Interviewer: The target is a bacterial CsbD family protein.

Target sequence: MNAEILKGKWKEIKGEVKTKWGKLTDDDLTTVEGNEEKLLGLLQQRYGYARDKAEQDYKEFMDRYVKTDSTKR

Starting binder: MSEIERRVAKRIAELIKENKIVSLRNSSIEKELLKMSEKELIKFIEENLEIVDREGDVLYLIIRFGDYIFLGAYNLKENGIFGFSIEKA

Folding the sequences together gives this model.
Amino acid sequence: MNAEILKGKWKEIKGEVKTKWGKLTDDDLTTVEGNEEKLLGLLQQRYGYARDKAEQDYKEFMDRYVKTDSTKR
Amino acid sequence: MSEIERRVAKRIAELIKENKIVSLRNSSIEKELLKMSEKELIKFIEENLEIVDREGDVLYLIIRFGDYIFLGAYNLKENGIFGFSIEKA
């Protein structure tokens, strides 16, 4: 797997995060790059989620990517 | 192996052992990784880690575990990871 493919997947994930959680800004997404804890904190802050809710929604979102990415395209 | 790769592998092993990588929680992959001691897990990650690019303080990396590939972005300033598992490539 080459670097451009991996970076493309990361950009796609950031785009899907922005689509799913529209209250996150581009600056928010840059701030959380490489840090799940910060992303979860922003979900709590922007959406008023309890931590467990933020984690559950994030994991469900990421589980979709595992299945979709391995079988498509 | 570089000192950066050793530092990253050690930190990822710590995060896995502490259940701090949310995308791996309750996965069969995490269960297998948790069977290793921390020392064994560090060595496993060191041997299977590939840093594929770097943008500033962010490393883009993969870790191979059997038929699975983990994709992630590691932040060198934060010593944190944003990662997920991908089933067989």

Every structure and binding outcome discussed here is computed rather than measured. What does Y60H, in the binder's second strand, do?

Designer: It is predicted to be neutral. Like tyrosine, histidine meets the target's Leu6 and Trp10 and hydrogen-bonds to Glu33, although the smaller ring loses Lys7. Tyr60 stays.

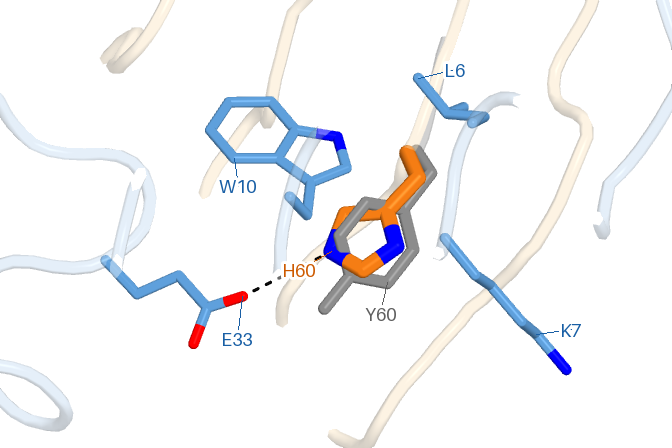
Y60H, with the old side chain gray, the new one orange, and target Leu6, Lys7, Trp10 and Glu33 blue. The close-ups each come from a single predicted structure, whose polar contacts are dashed; the discussion ignores those that don't recur across predictions.

Interviewer: What about E87M, in the fourth strand?

Designer: Predicted affinity holds level. Glutamate has no steady partner, and methionine reaches target Met1 without evident benefit, so it is not kept.

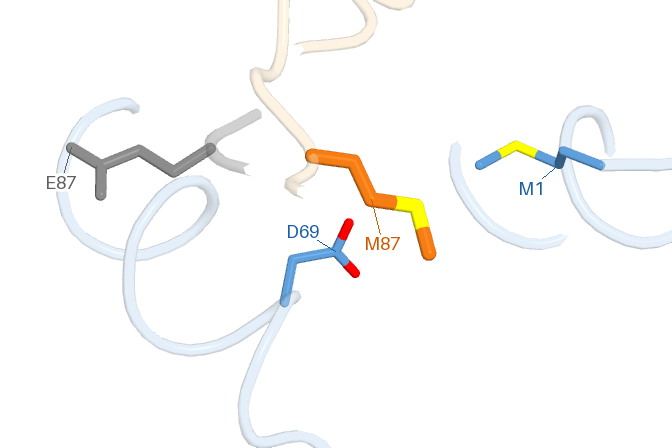
E87M with target Met1 and Asp69.

Interviewer: And K20H in a loop, with V52I in the first strand?

Designer: The pair comes out neutral, though the binder's placement is uncertain, and is dropped. Originally Lys20 grazes target Glu36 and Glu37, while Val52 rests against target Ala3 and Leu6. The new contacts cannot be read reliably.

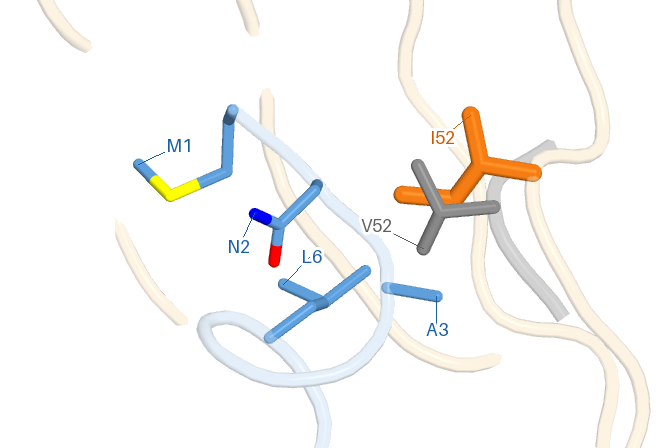
V52I with target Met1, Asn2, Ala3 and Leu6.

Interviewer: How do R64I and I81K fare, in the second and fourth strands?

Designer: They are expected to hurt, and give no trustworthy pose. Beforehand, Arg64 skims target Met1, and Ile81 makes backbone hydrogen bonds with target Gly34 and Glu36. Neither change can be blamed alone.

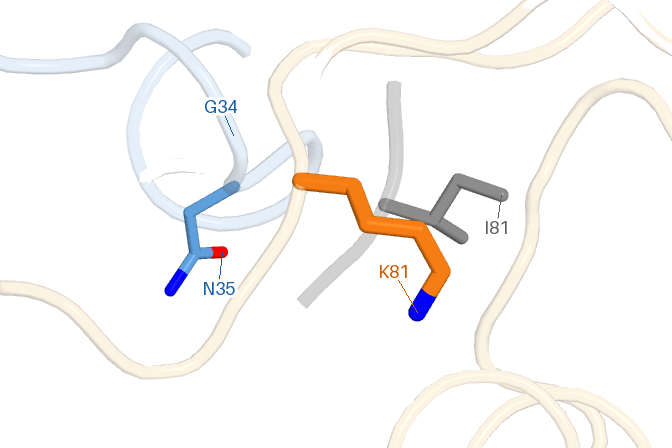
I81K with target Gly34 and Asn35.

Interviewer: What does E87Y do?

Designer: It is predicted to be neutral. Tyrosine gains contact with target Met1, as methionine does, suggesting that this contact is worth little.

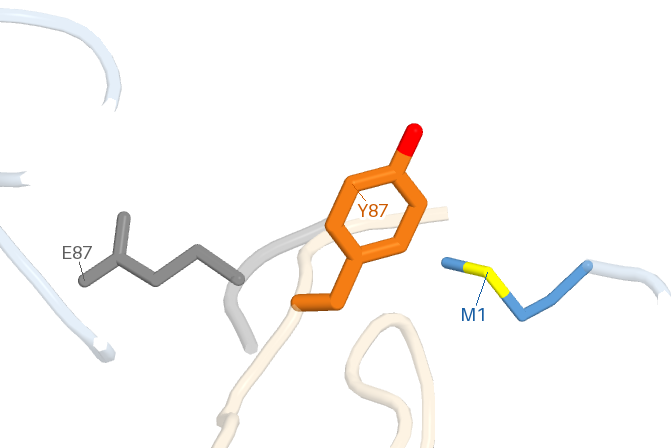
E87Y with target Met1.

Interviewer: And I62L, in the second strand?

Designer: The calculation has no preference. Isoleucine only brushes target Met1 and Leu6, and leucine only Met1, so little seems to be at stake.

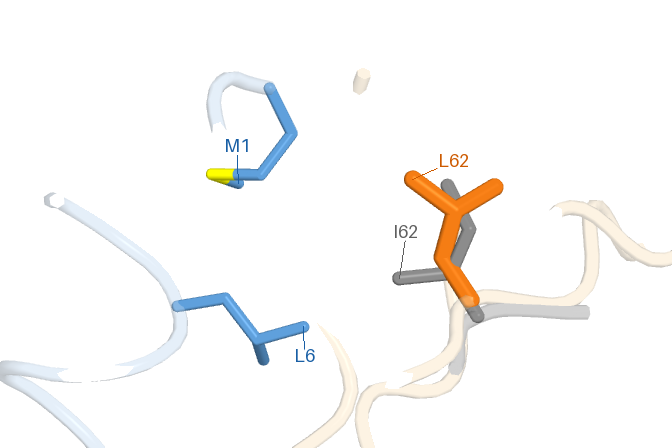
I62L with target Met1 and Leu6.

Interviewer: What about the loop change E78G?

Designer: Predicted affinity is about the same, but the pose is doubtful. Glycine cannot keep glutamate's salt bridge to target Lys38, so the contacts don't explain the tie.

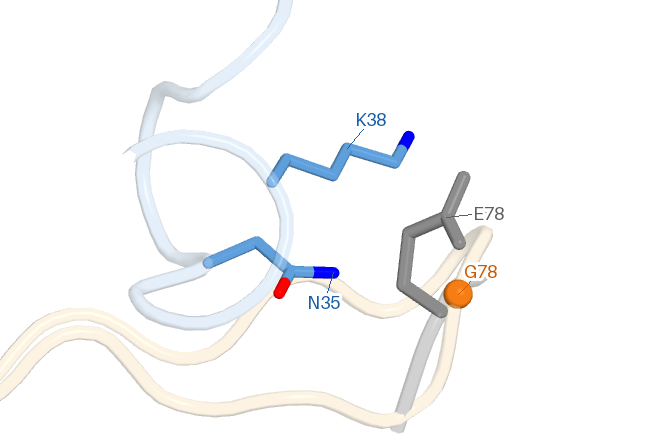
E78G with target Asn35 and Lys38.

Interviewer: How does S85M fare, in the fourth strand?

Designer: It is expected neither to help nor to hurt. Serine hardly reaches target Val66, whereas methionine lies against Lys9, Ile13 and Tyr65. Binder Phe84 loses target Ile13, however, so gains and losses may cancel.

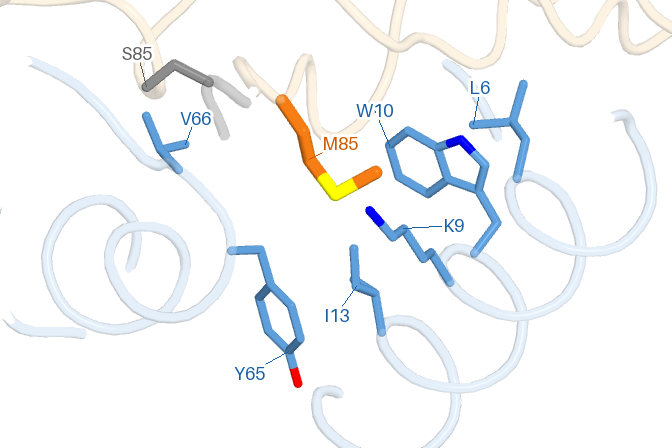
S85M with target Lys9, Ile13, Tyr65 and Val66.

Interviewer: And R25H in a loop, together with E87I?

Designer: Together they are predicted to be neutral. Histidine gives up arginine's salt bridge to target Glu55 and the backbone hydrogen bond to Lys59, while isoleucine just grazes target Met1. Why the losses cost so little is unclear.

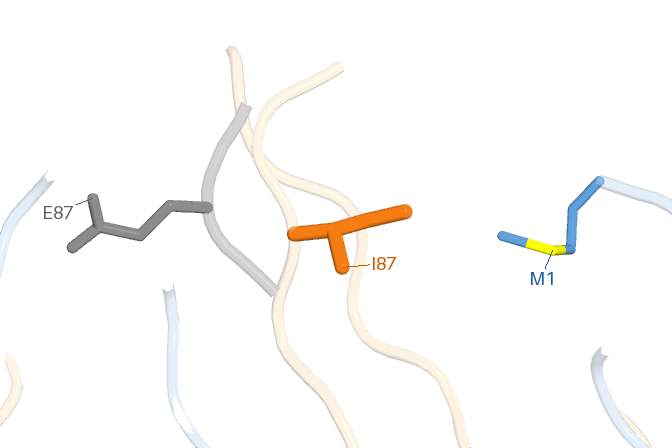
E87I with target Met1.

Interviewer: What does S85L do?

Designer: Predicted affinity is essentially unchanged. Leucine, like serine, only skims target Val66. The starting binder remains the best design so far.

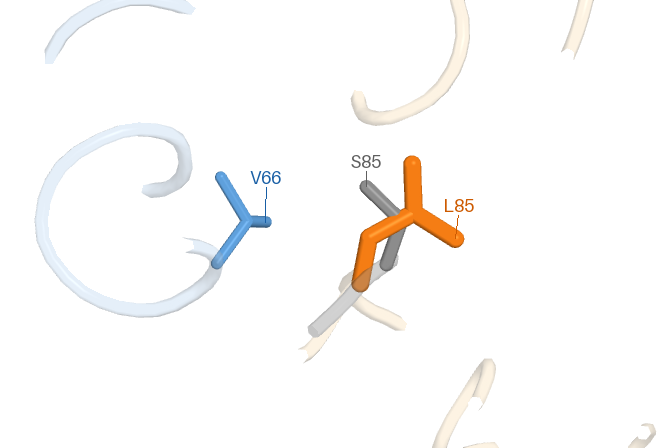
S85L with target Val66.

Interviewer: What about Y60W?

Designer: It is predicted to improve binding. Tryptophan keeps target Lys7 and Trp10 but loses Leu6 and the hydrogen bond to Glu33. Elsewhere, binder Asn75 gains a backbone hydrogen bond with target Gly34, and binder Glu78 a hydrogen bond to target Asn35. The larger ring may seat the binder better than tyrosine or histidine does. Trp60 is carried forward.

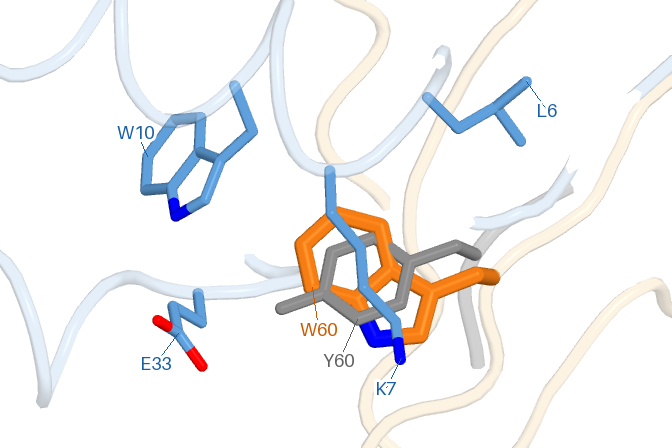
Y60W with target Leu6, Lys7, Trp10 and Glu33.

Interviewer: And A73Q, in the third strand?

Designer: Predicted affinity increases. Alanine scarcely reaches target Gly34, while glutamine lies against Trp10, Glu33 and Gly34 and hydrogen-bonds to the Gly34 backbone. Its length probably fills a gap while its amide satisfies a polar partner. Gln73 joins Trp60 in the best design so far.

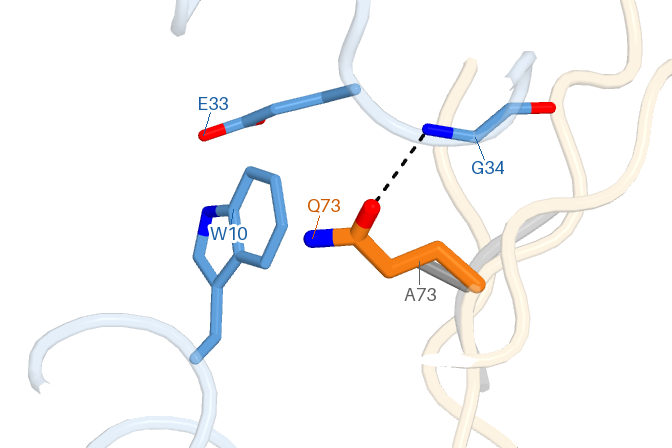
A73Q with target Trp10, Glu33 and Gly34.

Interviewer: How does F82Y fare, in the fourth strand?

Designer: It is strongly disfavored by the calculation. Phenylalanine nestles among target Trp10, Val32, Gly34, Glu36, Leu39 and Tyr58. Tyrosine picks up Asn35 but loses Val32, Leu39 and Tyr58, probably because its hydroxyl suits that hydrophobic pocket poorly. Phe82 stays.

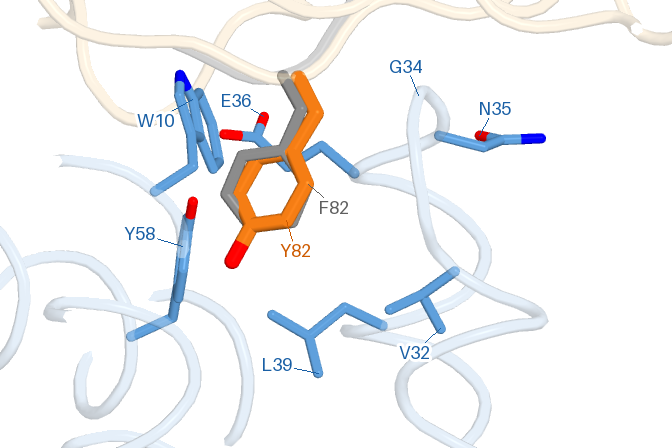
F82Y with target Trp10, Val32, Asn35, Leu39 and Tyr58.

Interviewer: What does E87Y do on this background?

Designer: It is again predicted to be neutral, and is not kept. Glu87 now has a salt bridge to target Lys9, which tyrosine trades for glancing contact with Met1 and Lys67. That bridge appears dispensable.

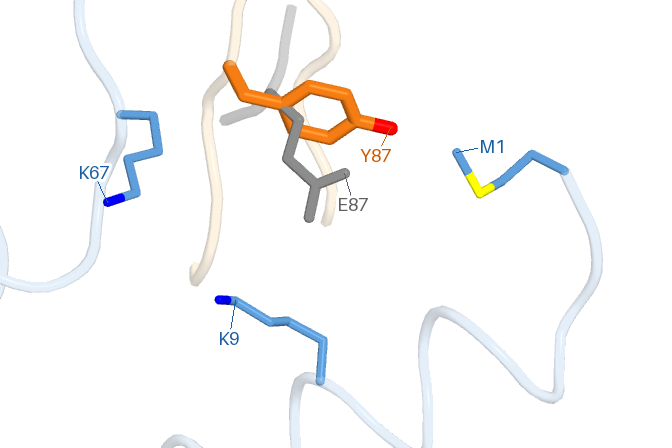
E87Y with target Met1, Lys9 and Lys67.

Interviewer: And F84A, in the same strand?

Designer: Predicted affinity decreases sharply. The ring covers target Lys9, Trp10 and Ile13, whereas alanine only brushes Leu6, Ile13 and Met62, presumably leaving a hydrophobic patch unfilled. Phe84 stays.

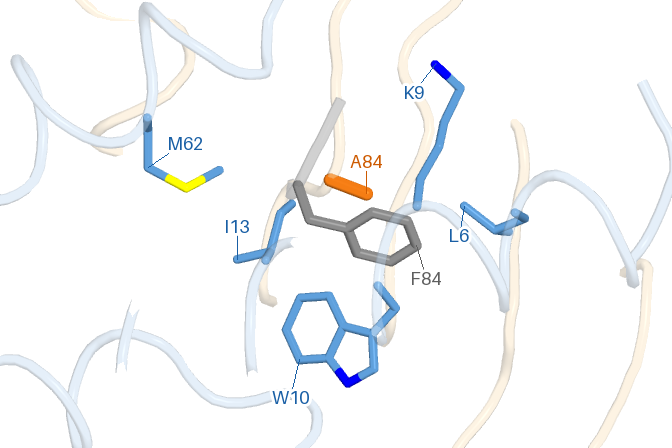
F84A with target Leu6, Lys9, Trp10, Ile13 and Met62.

Interviewer: What about K31E in the second helix, with N75A in the third strand?

Designer: The pair is predicted to be strongly deleterious, with no reliable pose. Lys31 has no steady target contact, while Asn75 hydrogen-bonds to the backbones of target Glu33 and Gly34. Losing its amide is a plausible cause, but this round cannot separate that from the charge reversal.

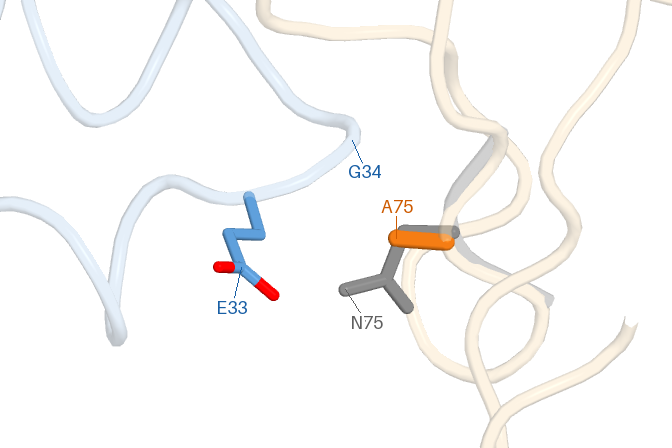
N75A with target Glu33 and Gly34.

Interviewer: How do E78D in the loop and I81F in the fourth strand fare?

Designer: They are expected to help greatly, and both are carried forward. The shorter aspartate keeps the hydrogen bond to target Asn35 and the salt bridge to Lys38. Phenylalanine keeps isoleucine's backbone bonds with target Gly34 and Glu36. Elsewhere, binder Ser23 gains contacts with target Glu36 and Val66. The local contacts hardly explain so large a gain, and neither change earns the credit alone.

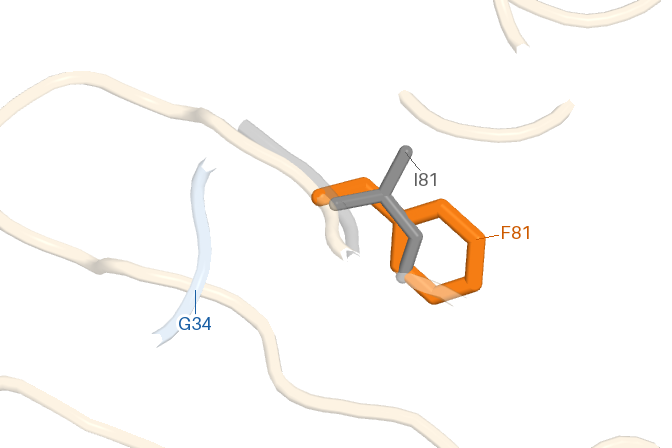
I81F with target Gly34.

Interviewer: And S85A?

Designer: It is predicted to impair binding severely, so serine stays. Ser85 now touches target Lys9 and hydrogen-bonds to the Tyr65 backbone. Alanine lacks the hydroxyl and merely grazes target Val66 and Thr68. That bond is absent from the starting design, which may explain why methionine and leucine are tolerated there.

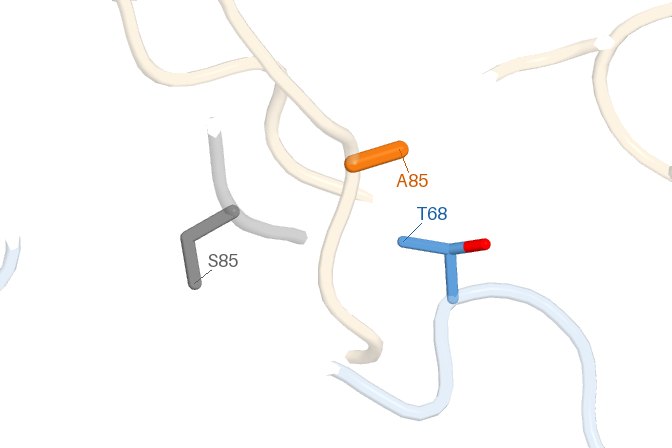
S85A with target Thr68.

Interviewer: Which design is best overall?

Designer: The one carrying Y60W, A73Q, E78D and I81F. Its predicted binding is far better than the starting binder's, and its interface is modelled with confidence.

Final binder: MSEIERRVAKRIAELIKENKIVSLRNSSIEKELLKMSEKELIKFIEENLEIVDREGDVLWLIIRFGDYIFLGQYNLKDNGFFGFSIEKA

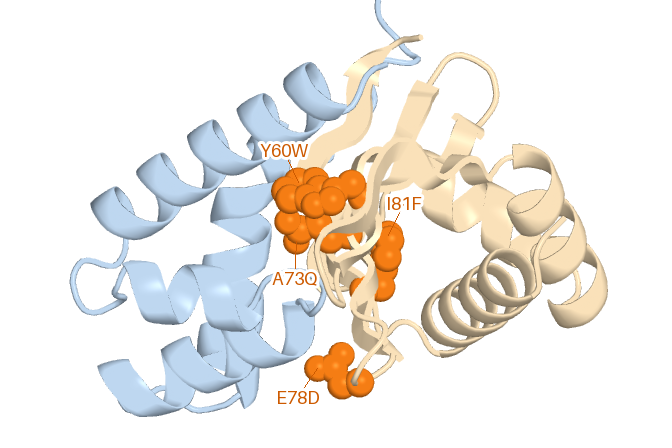
The final complex, with the target pale blue, the binder pale orange and the changed side chains as orange spheres.

Interviewer: What does this target want from a binder?

Designer: The predictions favor aromatic side chains around target Trp10: tryptophan at binder position 60 and phenylalanines at 82 and 84. They also favor polar partners for the target's stretch from Glu33 to Lys38, supplied by the binder's Gln73 and Asn75 amides, Asp78 and the backbone of Phe81. Those last two residues are supported only as a pair. On the other flank, they favor a hydroxyl at binder position 85 for the backbone of target Tyr65.

They disfavor adding a hydroxyl at 82, shrinking 84 to alanine and removing the hydroxyl at 85 once it is engaged. With less certain poses, they also disfavor R64I with I81K and K31E with N75A. Reaching from position 87 toward target Met1 brings no predicted benefit, so an extra contact need not mean a better design.